Q: The target is a TlpA family protein disulfide reductase from an unclassified Polynucleobacter: MKRYLSMLAATFFMLPAVQASESVKAYQNGTWAQLSKANLGEPLAVHFWGVTCAPCMAEMPQWGKFLSQNKQAKVIFVQVDDVPPEMVQKMLQRAKLQNANNFSVFQPFDDAMRYEVDPQWHGETPITILINKNGQWQRKTGPIQFAALKAWFLKQQ

The starting nanobody, numbered sequentially along its chain, is: EVQLVESGGGLVQAGGFLRLSCELRGSTISKDFMAWFRQAPGKEREFVAGMSSDGTPLEFVKGRFTISRDNAKSTVYLQMSSLKPEDTAIYFCARYRSSSYSSGSSRRVYWGRGTQVTVSS

In silico complex, binder last:
């Protein structure tokens, strides 16, 4: 006598998951200290950019390429123009950065937020703050040299 | 005193063409990020195209809309082709100044009043 196991095949119609971009997180007074603290012991690059910044826009596809080729590199992106969030998301999607660690201001990027990062920073973009595993930092002004950035990450290991 | 003046909207049949113009009166656009937004009935305002001061375009309507600028005329254009009924909206021009935030410089956005585009099927 053979027992037939009735397998109730629940046909799950798997609705395709809506491919949600990672949310762009708010950057405000105190966010810099939180990001710096969360990174203790690891090399970090924090890239400040803006939708209305011409050299930023020209550079952004190369950032997307850099992250795809250097998955261990920890990079945080901070958009500093007070623009509709949808503009920021469209720019990130175009650069293939929508799933990167993204922050944006949702208010004017004021002097206090700028001074928290570097009192010598006069608000020009892009800039990149490089923080080594020991917490020592430096500012790179203007578009990054990606070969040098890769070498910096490797050296900090 | 500083005004964005949009023109070129209207009624057009599906598959048609329109060129929107946005003139900045009272200043120059040579250092500005210029943008086009649209707002369809019952929808939020949508960013459709932008152009940096160096002429780098951002175009989000799938090869159908092209942005250009003429700094000598302080004018930005939106060339709209292969128009569809879902392109029906009020189209707004926007001007964004410098990305620098030091010393509290104005990062004001200037909006035009909008121009209606209606695409009939």
């Amino acid at each position: 006598m053979k027992r037939y196991l009735s397998m109730l095949a629940a046909t799950f119609f798997m609705l395709p998951a809506v491919q949600a971009s990672e949310s762009v997180k708010a950057y405000q007074n105190g966010t810099w200290a939180q990001l710096s603290k969360a990174n203790l012991g690891e090399p970090l690059a924090v890239h400040f950019w803006g939708v209305t910044c011409a050299p930023c826009m020209a550079e952004m596809p190369q950032w997307g390429k850099f992250l795809s080729q250097n998955k261990q590199a920890k990079v945080i992106f901070v958009q500093v123009d007070d623009v509709p969030p949808e503009m920021v998301q469209k720019m990130l999607q175009r650069a293939k950065l929508q799933n990167a660690n993204n922050f944006s201001v949702f208010q004017p990027f004021d002097d206090a937020m700028r001074y928290e990062v570097d009192p010598q920073w006069h608000g020009e973009t892009p800039i990149t703050i490089l923080i080594n595993k020991n917490g020592q930092w430096q500012r790179k002004t203007g578009p990054i040299q990606f070969a040098a950035l890769k070498a910096w990450f490797l050296k900090q290991q | 005193e500083v005004q964005l003046v949009e023109s070129g909207g209207g009624l057009v049949q599906a598959g048609g063409f329109l060129r929107l113009s946005c003139e900045l009166r009272g200043s120059t656009i040579s250092k500005d990020f210029m943008a086009w937004f649209r707002q369809a009935p019952g929808k939020e305002r949508e960013f459709v195209a932008g152009m940096s001061s160096d002429g780098t375009p951002l175009e989000f309507v799938k090869g159908r809309f092209t942005i250009s600028r003429d700094n000598a005329k302080s004018t930005v254009y939106l060339q709209m082709s292969s128009l569809k009924p879902e392109d029906t909206a009020i189209y707004f021009c926007a001007r964004y100044r410098s990305s620098s935030y030091s010393s509290g410089s104005s990062r004001r956005v200037y909006w035009g009043r909008g121009t209606q585009v209606t695409v009939s099927s």

A: All the complexes here are models, so both structures and binding outcomes are predictions rather than measurements.

Q: What is the expected effect of D54N with T56I, both in the binder's CDR2?

A: They are expected to enhance binding, and this variant becomes the incumbent. N54 keeps the old contact with target A54 and adds a hydrogen bond to its backbone. T56 only grazed target M57, whereas the more hydrophobic I56 rests against both M57 and A58. The pose also shifts: binder L58 and F60 gain contacts with target K90 and E86, while framework F47 loses its backbone hydrogen bonds to them. Neither swap can take the credit alone.

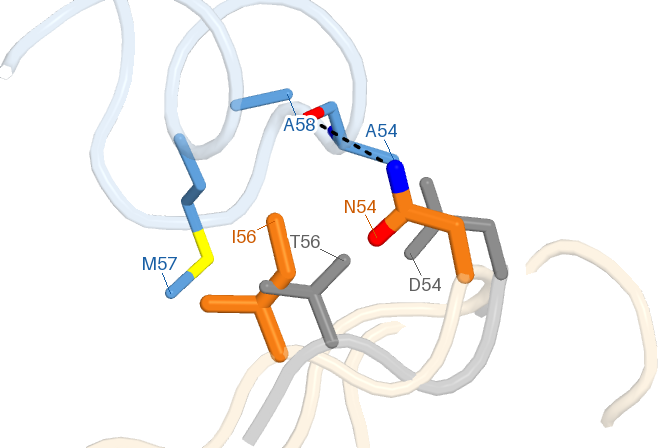
T56I and D54N beside target A54, M57 and A58, with old side chains gray, new ones orange and target residues blue. These views use one predicted model apiece and draw its polar contacts as dashes; the discussion ignores those that don't recur across predictions.

Q: If S53G in CDR2 and Y96F in CDR3 were the only differences from the incumbent, would predicted binding stay the same?

A: No, it would decrease. G53 gives up a faint contact with target A54. F96 keeps tyrosine's contacts with target T52 and V83 and adds P84 and M87, but binder L58 and F60 lose their recent gains. Either the missing hydroxyl or glycine's flexibility could be responsible.

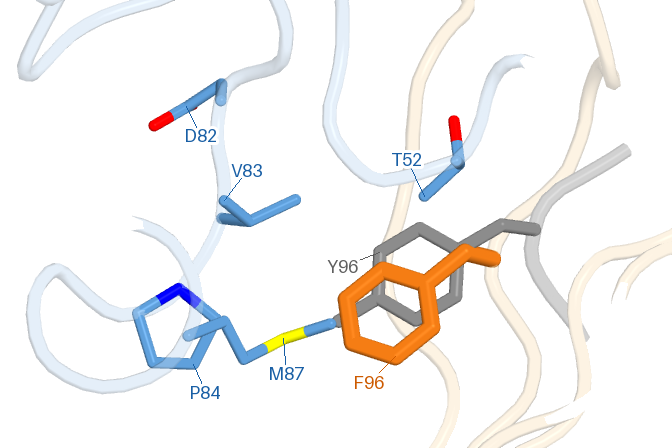
Y96F among target T52, D82, V83, P84 and M87.

Q: Is predicted binding diminished with S53R and Y96D?

A: Yes, severely. The variant has no reliable pose, so its contacts cannot be read. Replacing the ring against target T52 and V83 with a short, charged group is plausibly costly, though the bulky arginine near target A54 may contribute.

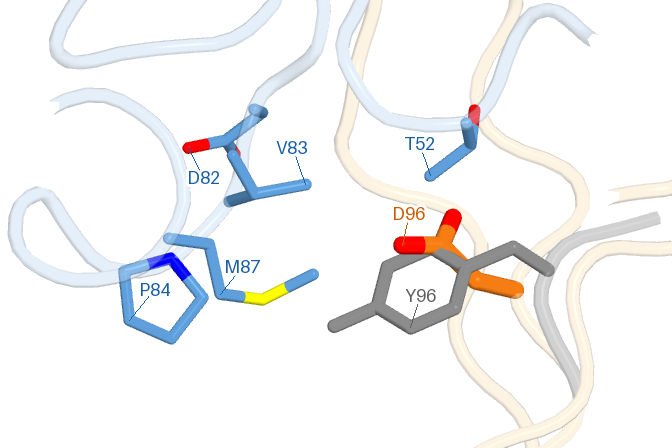
Y96D laid onto the earlier design's pose, with target T52, D82, V83, P84 and M87.

Q: What should S100R in CDR3 do to binding?

A: It is expected to have essentially no effect. S100 has no stable contact here, and arginine only brushes target G123 and E124, forming no salt bridge despite the nearby acid. The incumbent stays.

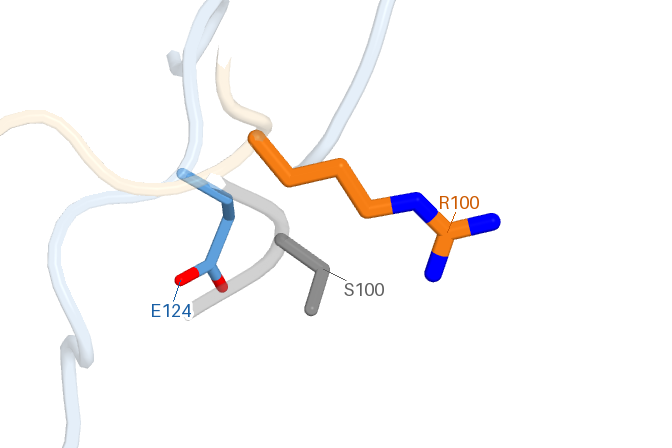
S100R near target E124.

Q: With only S98D changed, also in CDR3, would binding remain the same?

A: No, it is predicted to increase, and this becomes the incumbent. S98 had no lasting hold on the target, but D98 lies against target C53 and hydrogen-bonds to the backbone of A54. Its neighbors engage too: binder R97 and S99 form backbone hydrogen bonds to target T52, and S99 also bonds to target D81. A carboxylate is a good partner for a backbone NH, and this one probably anchors the surrounding loop.

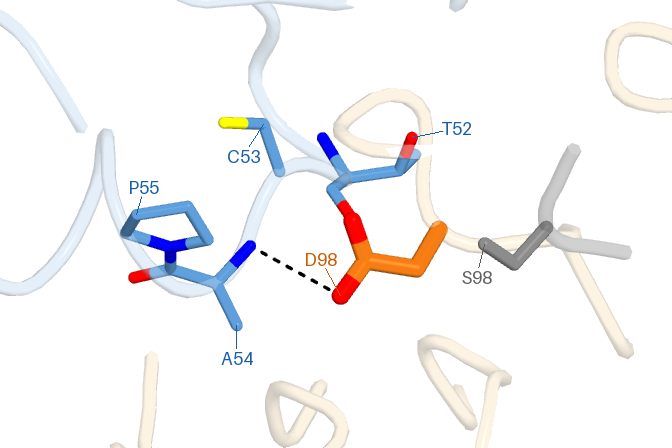
S98D beside target T52, C53, A54 and P55.

Q: Does I56Y diminish predicted binding?

A: No, it is about unchanged, and I56 stays. Tyrosine covers target M57 and A58 as isoleucine does, while binder S52 and L58 lose contact with target M57 and M91, respectively. The ring fits but brings no evident benefit.

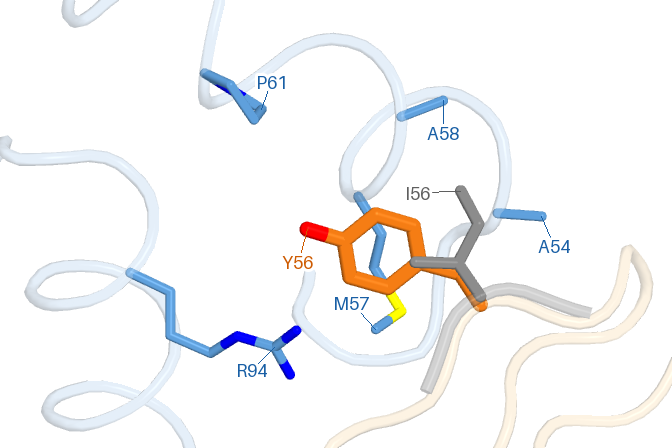
I56Y with target A54, M57, A58, P61 and R94.

Q: What effect is expected from S99D?

A: It is expected to diminish binding. S99 uses its side chain and backbone in a web of hydrogen bonds to target T52, D81 and T125. D99 instead contacts target A54, with a backbone hydrogen bond, and binder R97 loses its bond to T52. Aspartate cannot donate a hydrogen bond as serine's hydroxyl does, and target D81 may repel it.

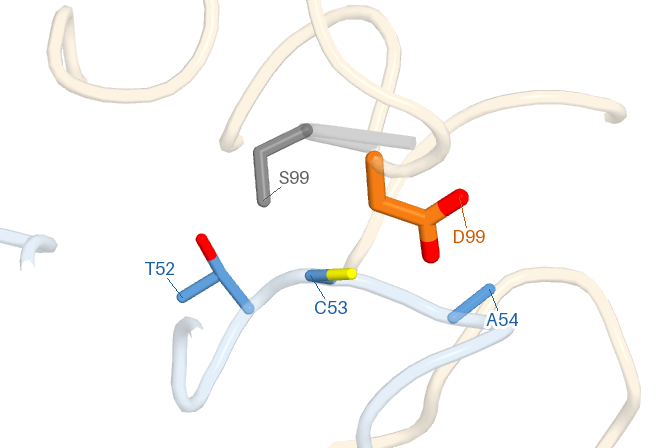
S99D near target T52, C53 and A54, with the old binder laid onto the new pose.

Q: If D98W were the sole change, would predicted binding hold?

A: No, it would fall sharply. Tryptophan touches target C53 and P55, but the bond to A54's backbone disappears, as do the bonds from binder R97 and S99 that arrived with D98. The large ring probably disturbs the loop as well as removing its polar anchor.

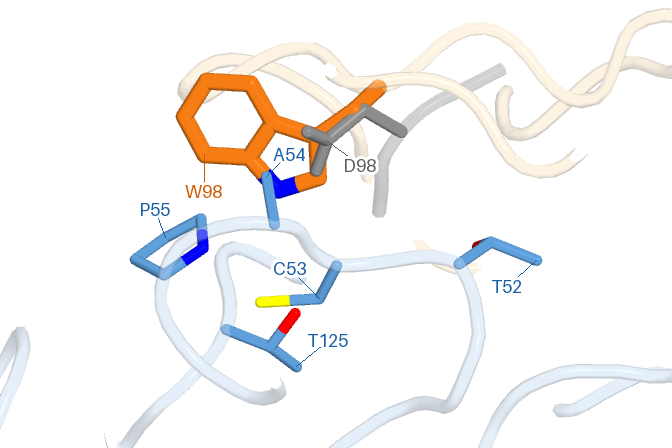
D98W with target T52, C53, A54, P55 and T125.

Q: Is binding diminished by G104V in CDR3?

A: No, it is predicted to be about level, so G104 stays. Glycine has no persistent contact, whereas valine meets target F109, D110, D111 and R114 and forms a backbone hydrogen bond with H122. Meanwhile, binder L58 loses target M91, and S99 loses a backbone bond to target T125. Those losses may offset the new contacts.

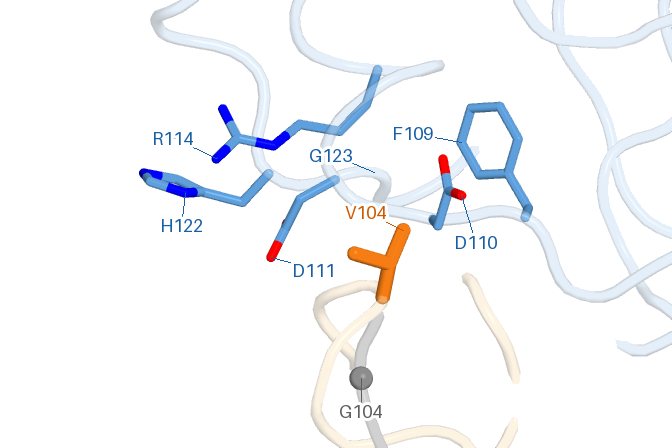
G104V among target F109, D110, D111, R114, H122 and G123.

Q: What is the expected effect of I56L?

A: Essentially none. Leucine offers similar hydrophobic bulk to the same target residues, M57 and A58, so the branching seems unimportant. The incumbent stands.

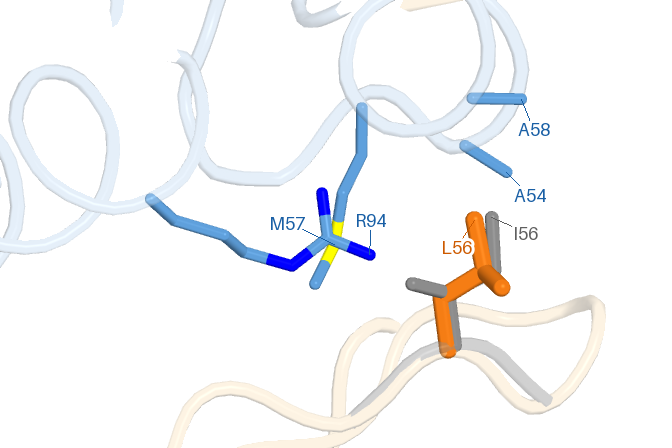
I56L with target A54, M57, A58 and R94.

Q: Would binding stay the same with S99N alone?

A: No, it is predicted to decrease. Serine's hydrogen bonds give way to glancing contacts with target D81, G123, E124 and T125, and binder R97 again loses its bond to target T52. Asparagine is neutral and can donate hydrogen bonds, so charge alone cannot explain both swaps here. The site seems to need serine's small size and hydroxyl placement.

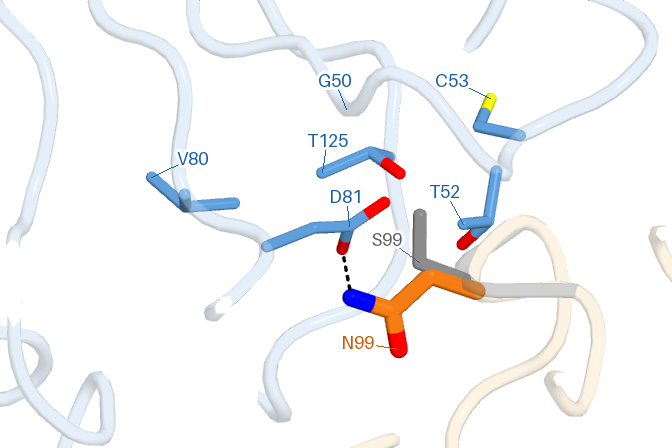
S99N with target G50, T52, C53, V80, D81 and T125.

Q: Is predicted binding diminished in the I56R and S100V variant?

A: Yes, greatly. R56 leaves target M57 and A58 and sits against target R94, bringing positive charges together. V100 loses the contact that S100 now makes with target P55 and only skims H122 and G123. Binder F33 and S52 also lose target M57, and F47 no longer rests against target E86. Repulsion is a plausible cause, but valine's share is unknown.

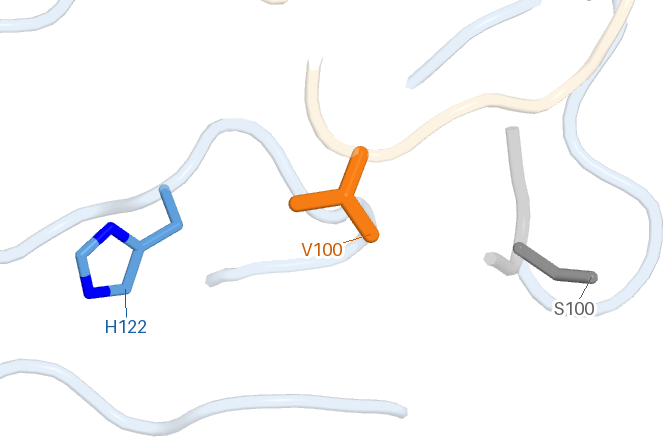
S100V near target H122, with the old binder laid onto the new pose.

Q: What is expected from I56S together with P57E in CDR2?

A: No appreciable effect on binding, so neither is kept. S56 retains target M57 but not A58. P57 lightly touched target M57 and R94, while E57 makes a backbone hydrogen bond to R94, without a salt bridge. Binder F60 loses target E86. The gains and losses may cancel.

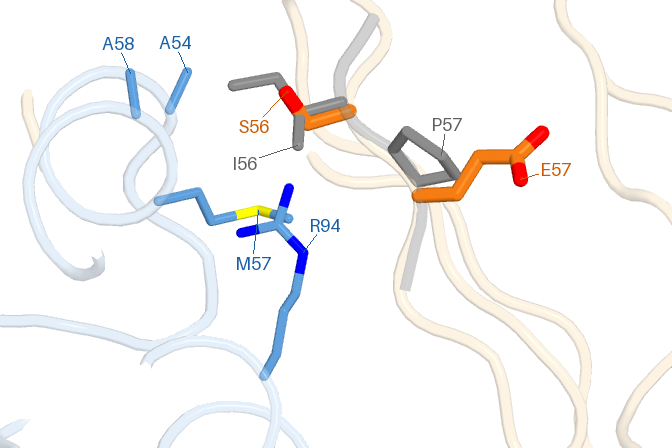
I56S and P57E with target A54, M57, A58 and R94.

Q: If I56T alone restored the starting residue, would predicted binding remain the same?

A: Yes, roughly, and the incumbent stays. Threonine keeps target M57 and loses A58, so that contact appears dispensable. This hints that D54N mattered more in the first variant, although D98 is now present and the comparison is indirect.

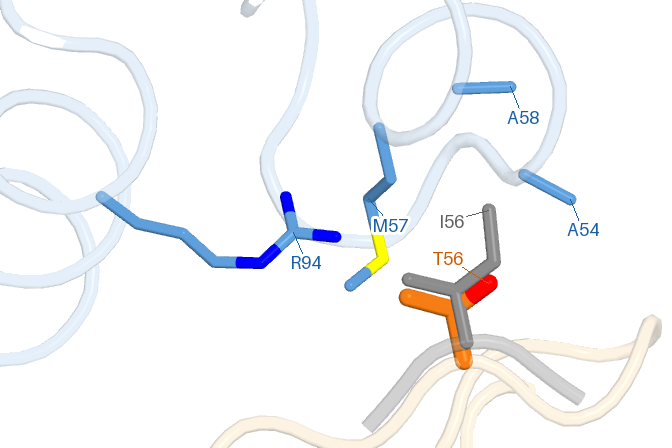
I56T with target A54, M57, A58 and R94.

Q: Does S52F in CDR2 diminish binding?

A: No, predicted binding is much the same, and S52 stays. Phenylalanine adds target T52 and C53 to serine's contacts with A54 and M57. However, binder F33 loses target M57 and N54 loses target A54, while F47 trades side-chain contact with target E86 for a backbone bond to K90. The ring seems to take over its neighbors' work.

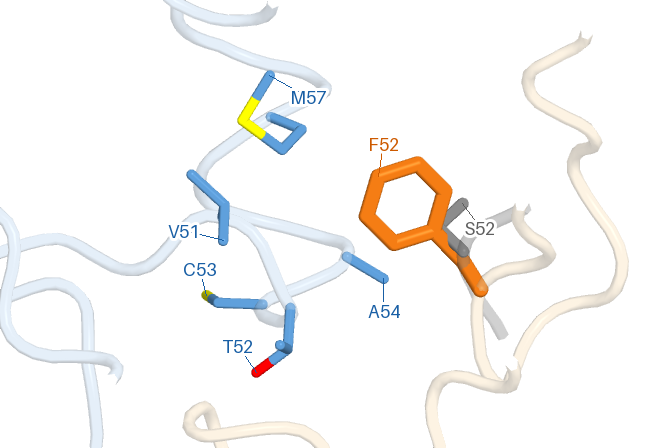
S52F with target V51, T52, C53, A54 and M57.

Q: What effect is expected from I56L combined with R97Y in CDR3?

A: Little or none, so neither carries forward. L56 again covers target M57 and A58, and Y97 keeps arginine's backbone hydrogen bond to target T52. A bond made through the main chain can survive a very different side chain.

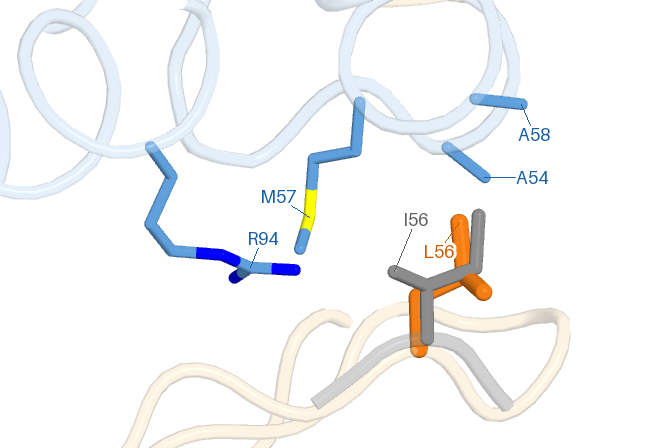
I56L in the paired variant, with target A54, M57, A58 and R94.

Q: Which design is best overall?

A: The incumbent carrying D54N, T56I and S98D, predicted to bind far better than the start: EVQLVESGGGLVQAGGFLRLSCELRGSTISKDFMAWFRQAPGKEREFVAGMSSNGIPLEFVKGRFTISRDNAKSTVYLQMSSLKPEDTAIYFCARYRDSSYSSGSSRRVYWGRGTQVTVSS

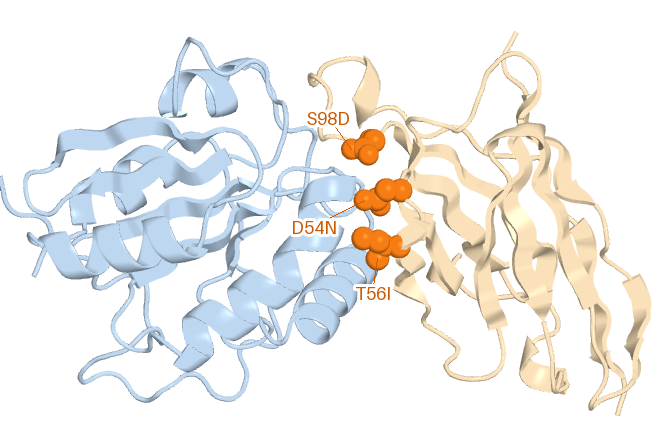
The final complex, with the target pale blue, the binder pale orange and side chains that differ from the start as orange spheres.

Q: What does this target want from a binder?

A: The predictions favor small, well-placed polar side chains in CDR3: aspartate at 98 for the backbone of target A54, and serine at 99 for target T52, D81 and T125. Nearby, binder S103 bonds to target H122, and R107 forms a salt bridge with target D81, though neither was varied.

Aromatic and hydrophobic residues carry much of the rest. Binder F33 and Y96 meet target T52, M57, V83 and M87 between them, while F37, F47, L58 and F60 cover the stretch from target P84 to M91. In CDR2, N54 rests on target A54, and position 56 accepts varied uncharged side chains against target M57.

The models disfavor tryptophan at 98 and aspartate or asparagine at 99. With less certainty, because the swaps came in pairs, they also argue against arginine at 56 near target R94, and against replacing S53 and Y96. Extra bulk at 52 or 104 adds contacts but no predicted gain, so preserving the hydrogen bonds around 98 and 99 appears to matter more than touching more of the target.